Side-chain swaps in a minibinder against an addiction module antidote protein

The target is an addiction module antidote protein, or possibly one domain of it. The binder is a minibinder of 63 residues.

Target sequence: MTTKTTLFDAADYLDTPERQVAYITAALKSGDADFVRDALGLVARARGMADIAKKAGLNRESLYKALGETGNPEFGTVMRIVNALGLTLSARQAPSGPAPKRRRTA

Starting binder: NNLSKKEKKEVIRDREQVAPFKLIVAVRKRNGAHPLSGAVEMSEEDQQIIIDAIDRLVELPKQ

Computed backbone of the complex, before any changes:
Amino acid sequence: MTTKTTLFDAADYLDTPERQVAYITAALKSGDADFVRDALGLVARARGMADIAKKAGLNRESLYKALGETGNPEFGTVMRIVNALGLTLSARQAPSGPAPKRRRTA
Amino acid sequence: NNLSKKEKKEVIRDREQVAPFKLIVAVRKRNGAHPLSGAVEMSEEDQQIIIDAIDRLVELPKQ
């Protein structure tokens, strides 16, 4: 035995709304749809896939497929899943960059 | 074994901008974990790397 290993499922650690929101927010900031889909999948698993599927109007298999590595869900499906997770989305201006012409103080 | 040398470098490089979803995807690809479950066998060290990355996200300003 060279290294102790145990089964790790990140969904088990995403067990509070604060962690779930922070995780999804980070994926959204990445601007990468695949990372967003994966994050929604992990949070859906953390909340309970069967329950989330029912709330989203999907059977469990369809939810797994939509959020799986090869999934390409329509945006309407994505919004059903977001709402089923008990989340709302809001928009705010993306940071356009650092403050212009900021002087260094030290 | 669990996280490759390249994956561990990616964590170090991203300490200020923690991206646990990148690490999770990378491990899933390497270990062949079920894509929908995301569960994989990992060393405690590698698990802690991912957990710390998630904790750092929680500490970031949300405003």
């Amino acid at each position: 035995m060279t290294t102790k290993t145990t089964l790790f499922d990140a969904a088990d650690y995403l067990d509070t709304p604060e962690r779930q929101v922070a995780y999804i927010t980070a994926a959204l900031k990445s601007g990468d749809a695949d990372f967003v889909r994966d994050a929604l999948g992990l949070v859906a698993r953390a909340r309970g896939m069967a329950d989330i599927a029912k709330k989203a109007g999907l059977n469990r298999e369809s939810l797994y497929k939509a959020l799986g590595e090869t999934g390409n869900p329509e945006f309407g499906t994505v919004m059903r899943i977001v709402n089923a997770l008990g989340l709302t989305l809001s928009a705010r201006q993306a940071p356009s960059g650092p403050a212009p012409k900021r002087r260094r103080t030290a | 074994n669990n996280l490759s040398k390249k994956e561990k470098k990616e964590v170090i490089r991203d300490r200020e901008q923690v991206a646990p979803f990148k690490l999770i995807v990378a491990v899933r690809k390497r270990n062949g974990a079920h894509p929908l479950s995301g569960a994989v066998e990992m060393s405690e060290e590698d698990q802690q790397i991912i957990i710390d990355a998630i904790d750092r996200l929680v500490e970031l300003p949300k405003q």

The site combines a short strand, target T6 to F8, with a largely hydrophobic helical surface that includes target Y13, Y23, A26 and F35. Binder V40 and M42 pair with the strand through backbone hydrogen bonds, while the binder's two helices cover the helical surface.

All structures and binding outcomes here are computed, with none measured. Each mutant is built on the template, meaning the best design so far. Target residues are marked as such, and all others belong to the binder.

Mutant 1. The P20→W + I24→F + Q47→H variant is predicted to bind the target worse than the starting template. In the first helix, P20 and I24 both rest on target Y23. W20 finds no steady partner, F24 lies against target F8 and A10, and nearby F21 loses target A26, A27 and S30. In the second helix, H47 keeps the hydrogen bond to the backbone of target T6 but drops the one to its side chain. The larger rings may unseat the first helix. The swaps are discarded.

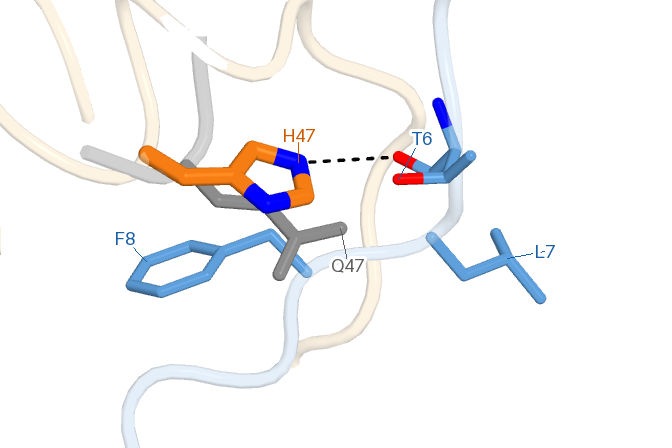
Q47→H beside target T6, L7 and F8, with the old side chain gray, the new one orange and target residues blue. Throughout, dashed lines are the polar contacts of just the one model drawn; a bond that most other predictions lack is treated as absent in the text.

Mutant 2. The R28→G + A39→I + Q47→F mutant is expected to bind far less avidly than the template. It cannot be placed reliably on the target, so its contacts are unknown. Glycine cannot make R28's salt bridge to target D38, phenylalanine cannot make Q47's side-chain hydrogen bonds to target T6, and isoleucine adds bulk to the loop beside target L7 and D9. Any of these could contribute, and none is kept.

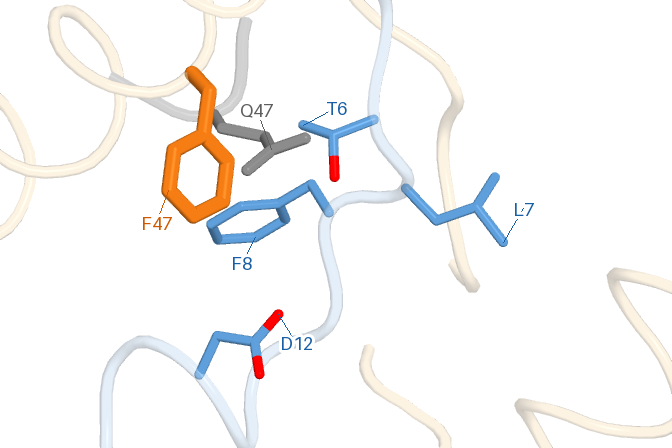
Q47→F with target T6, L7, F8 and D12.

Mutant 3. With I24→F + P35→Y + A39→Y, modelled binding comes out much weaker than for the template. Again there is no trustworthy pose. In the template, I24 touches target A10 and Y23, A39 sits at the approach to the paired strand, and loop residue P35 has no steady contact. Crowding by the aromatic rings is a plausible cause. The template stays.

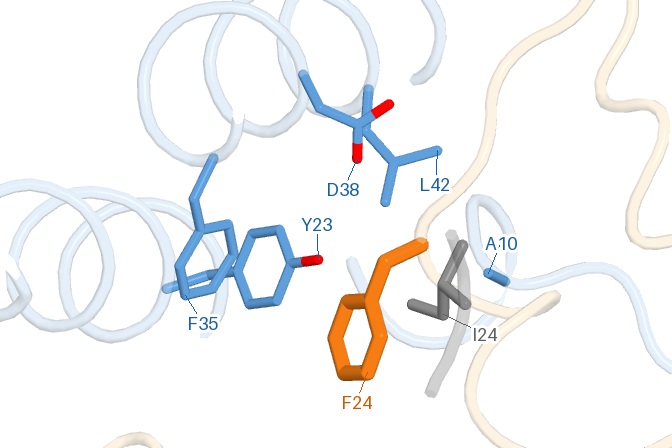
I24→F among target A10, Y23, F35, D38 and L42.

Mutant 4. N1→S + F21→L + R28→M seems to enhance predicted affinity greatly. Position 1 has no steady contact before or after. L21 keeps the hydrophobic patch of target Y23, A26, A27 and F35, releasing target S30. M28 gives up the salt bridge to target D38 and only grazes target A10. The binder also shifts: V18 reaches target K29 and S30, and H34 meets target E69, while P20 leaves target Y23 and S37 loses its hydrogen bond to target R45. The new seating may explain the gain, though no swap is isolated. This mutant becomes the template.

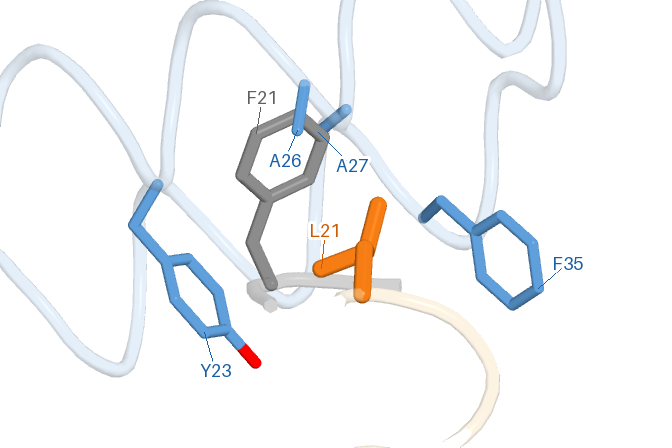
F21→L with target Y23, A26, A27 and F35, the old binder laid onto the new pose.

Mutant 5. For E10→A + A39→M + I54→K, the prediction is that binding worsens sharply. A10 settles against target P95, which E10 only brushed. M39 still touches target L7, but E41 loses that contact and its hydrogen bond to the backbone of target T6. K54 keeps target Y13 and L14, leaves target R19 and hydrogen bonds to the backbone of target A10. That bond may not repay the cost of placing a charge among hydrophobic groups. Nothing carries forward.

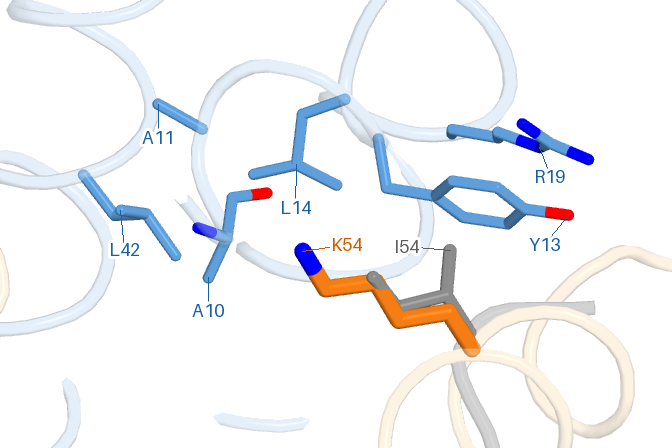
I54→K among target A10, Y13, L14 and R19.

Mutant 6. The K22→R + V25→A + E41→P variant is predicted to bind about as well as the template. Positions 22 and 25 both stay on target F35. P41 keeps target L7 but loses the hydrogen bonds to target T5 and T6. These appear dispensable, perhaps because V40 and M42 still pair the strands. The template is unchanged.

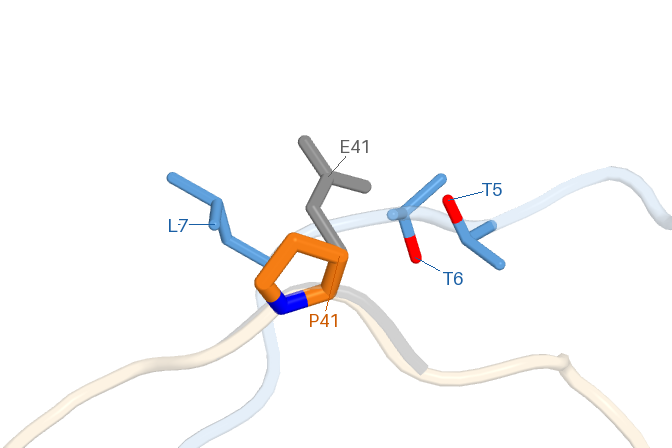
E41→P beside target T5, T6 and L7.

Mutant 7. The K8→L + V11→A + A39→G mutant is expected to bind much as the template does. Position 8 remains without a steady partner, and A11 rests on target P95, which V11 only skimmed. G39 trades contact with target L7 for a backbone hydrogen bond to target D9, suggesting that this loop position can do without a side chain. The swaps are not adopted.

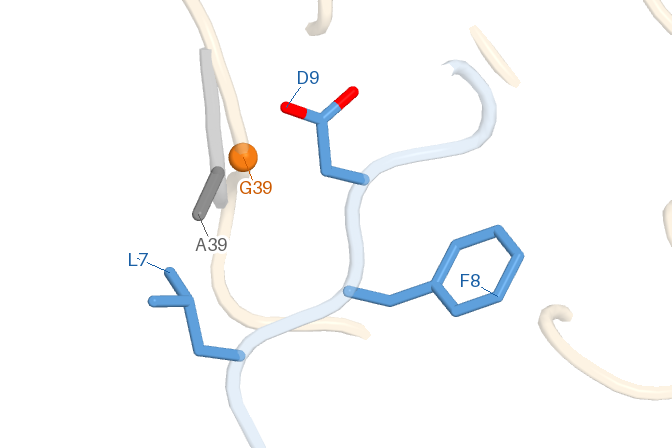
A39→G beside target L7, F8 and D9.

Mutant 8. With V18→L + M28→W + V40→L, computed binding comes out weaker than for the template. L18 retains target K29 and S30, and L40 retains the backbone pairing with target F8. W28 lies against target A10 and L42, reaching further than methionine did. Elsewhere, H34 gains a hydrogen bond to target D38 and D55 loses its salt bridge to target R19. These mixed changes do not clearly explain the decline. The template stays.

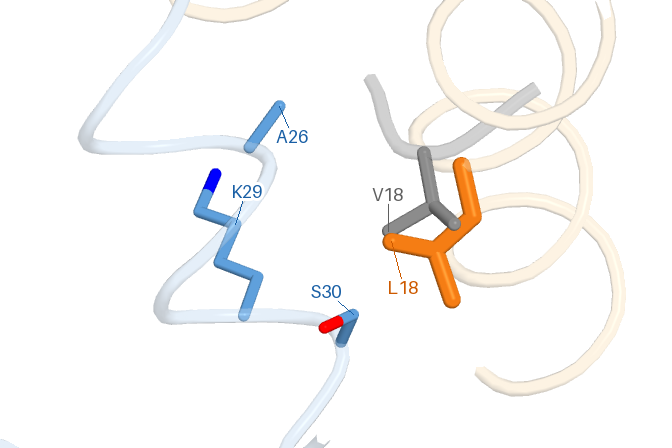
V18→L near target A26, K29 and S30.

Mutant 9. L21→P + A39→L + V58→I seems to diminish predicted affinity. L39 spreads from target L7 onto target F8 and D9, and I58 exchanges target E18 for target A22 and Y23. Of leucine's patch, however, P21 keeps only target F35, and neighboring V18 and K22 lose their contacts. Proline lacks the amide hydrogen that a helix uses, so distortion of the first helix is a likely cause. The mutant is dropped.

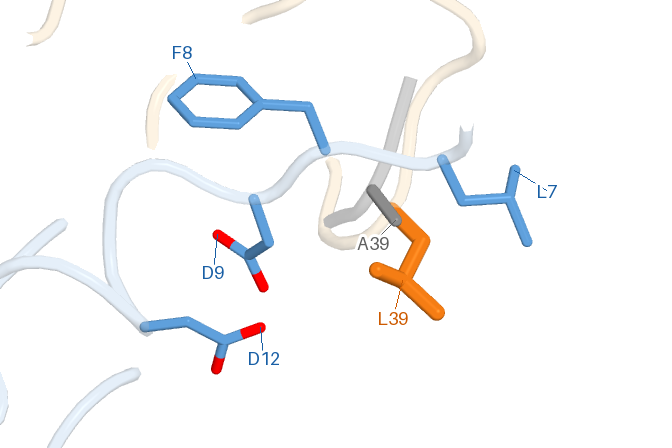
A39→L with target L7, F8, D9 and D12.

Mutant 10. The computed consequence of Q17→D + V18→W + I51→W is that binding worsens greatly. Q17 hydrogen bonds to target K29, which the shorter D17 scarcely reaches despite its complementary charge. W18 keeps valine's partners. W51 leaves target F8 for target R19 while staying on target Y13, and D55 loses its hydrogen bond and packing with that tyrosine. The indole may be too large for this aromatic corner. No swap is retained.

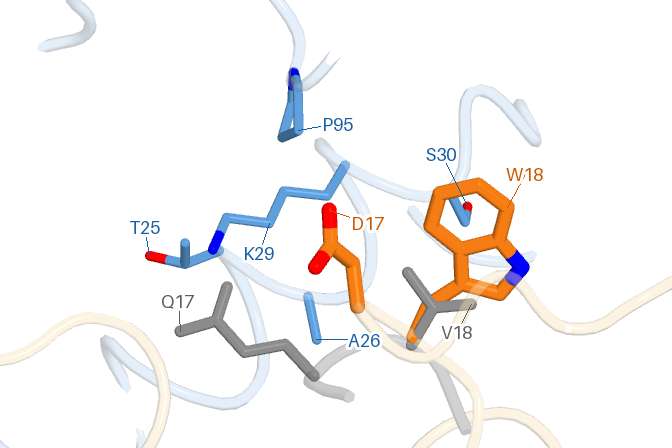
V18→W and Q17→D with target T25, A26, K29 and S30.

Mutant 11. The Q17→M + P61→Y variant is predicted to bind the target better. M17 loses the hydrogen bond to target K29 but lies along target T25, A26 and K29. Near the end of the second helix, where P61 had no steady contact, Y61 covers target V21, A22 and T25. Both swaps extend packing along the same target helix, and either or both could supply the gain. This is the new template.

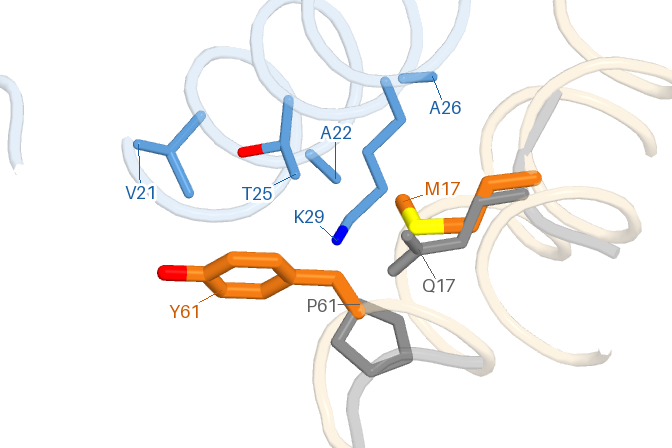
Q17→M and P61→Y with target V21, A22, T25, A26 and K29.

Mutant 12. The R15→K + A39→G + Y61→L mutant is expected to bind about as avidly as the template. K15 loses arginine's contact with target P100, and G39 again replaces packing with a backbone hydrogen bond to target D9. L61 covers the same residues as tyrosine, which suggests that nonpolar bulk matters more here than the ring or hydroxyl. The template keeps its residues.

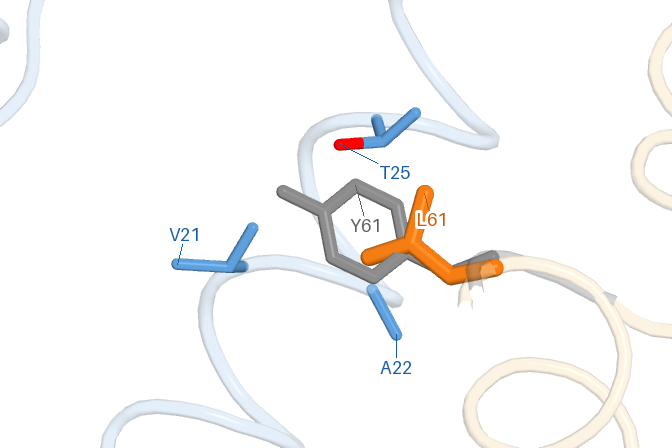
Y61→L against target V21, A22 and T25.

Mutant 13. With K8→L + L21→F, modelled binding comes out about equal to the template's. Position 8 again makes no steady contact, while F21 holds leucine's patch and adds target A39. Either side chain appears to fit, so the gain in mutant 4 is hard to assign to leucine alone. The template stands.

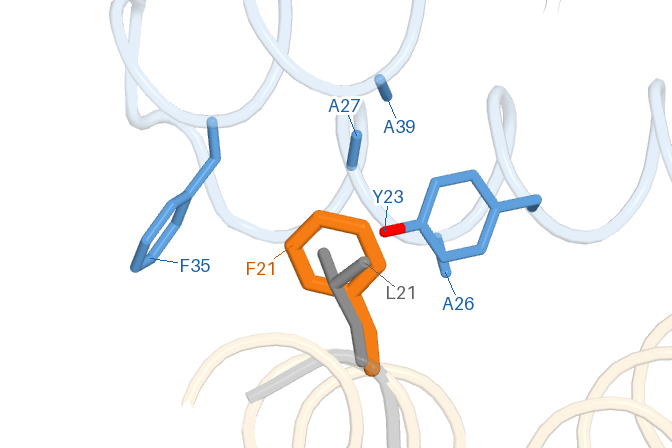
L21→F among target Y23, A26, A27, F35 and A39.

Mutant 14. I24→V + I51→M seems to leave predicted affinity intact. The smaller V24 still meets target Y23. M51 preserves isoleucine's contacts with both target F8 and Y13, as tryptophan did not, perhaps because a slim, flexible chain adapts to the rings. The template does not change.

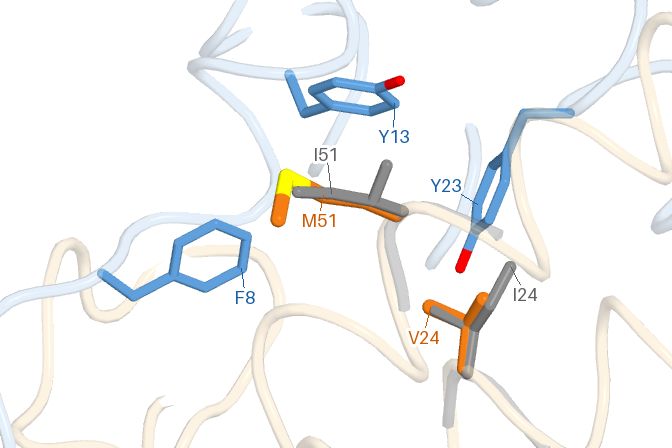
I51→M and I24→V with target F8, Y13 and Y23.

Mutant 15. For P20→N + I24→V + L57→I, the prediction is that binding improves. Position 20 has no steady contact in either form, and V24 stays on target Y23. I57 adds target A22 to leucine's partners, target Y23 and A26. Elsewhere, I54 gains target Y23, L36 gains target M49 and E7 gains target P95. Since V24 also appears in the neutral mutant 14, a closer fit at 57 or removal of a helical proline is the likelier cause, though neither is isolated. All three swaps enter the template.

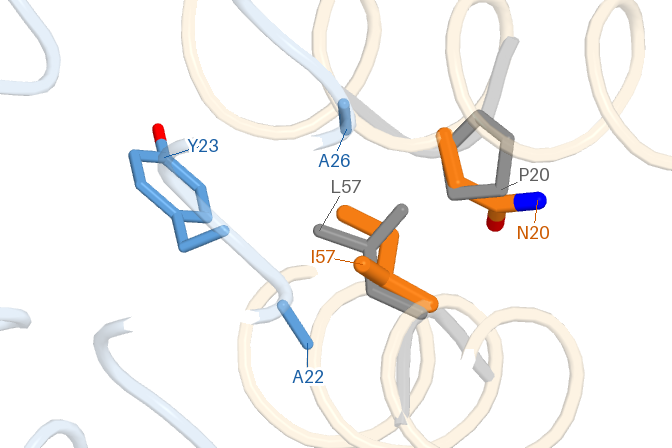
L57→I and P20→N with target A22, Y23 and A26.

Mutant 16. The I50→V + I57→R variant is predicted to bind far worse. V50 still touches target F8, and R57 still touches target A22, Y23 and A26. I54 loses target Y23 and M28 loses target L42, although D55 gains a salt bridge to target R19. Burying arginine's charge on a nonpolar patch is probably costly, and the smaller valine may add to the loss. Both swaps are discarded.

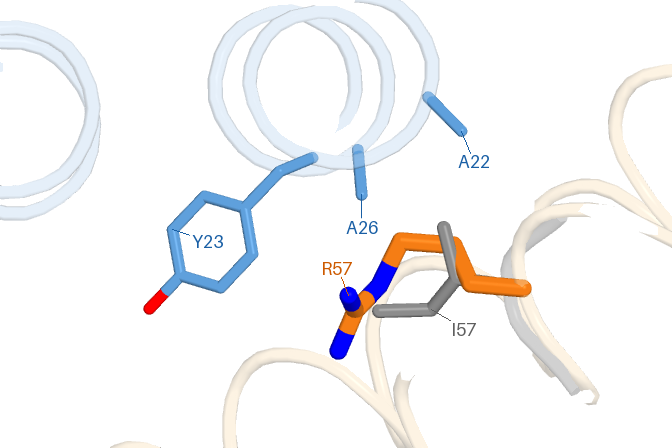
I57→R against target A22, Y23 and A26.

The best design overall is mutant 15, carrying N1→S + Q17→M + P20→N + F21→L + I24→V + R28→M + L57→I + P61→Y. Its interface is modelled with confidence, and it is predicted to bind far better than the start.

Final binder: SNLSKKEKKEVIRDREMVANLKLVVAVMKRNGAHPLSGAVEMSEEDQQIIIDAIDRIVELYKQ

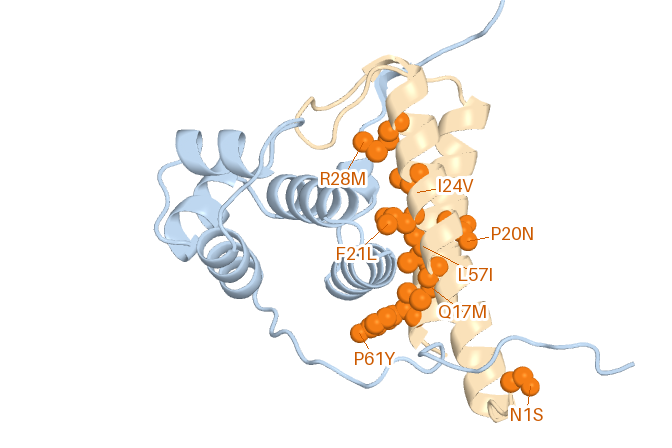
The final complex, with the target pale blue, the binder pale orange and side chains that differ from the start as orange spheres.

The predictions favor a binder that pairs with the target's strand and covers the adjoining helices with nonpolar side chains. V40 and M42 supply the backbone pairing, supported by Q47's hydrogen bond to target T6. I50, isoleucine or methionine at 51, and I54 cover target F8, Y13 and L14. The surface around target Y23, A26 and F35 suits leucine or phenylalanine at 21, valine or isoleucine at 24, and isoleucine at 57. Methionine at 17 and tyrosine or leucine at 61 extend this cover to target T25. Polar contacts complete the interface: D14 with target K29, D55 with target Y13 and K62 with target E18. The starting salt bridge at 28 appears unnecessary.

The predictions argue against positive charge at 54 or 57, proline at 21, large rings at 24 or 51, and anything bigger than alanine at 39. Each of these cautions is an inference from swaps made in combination.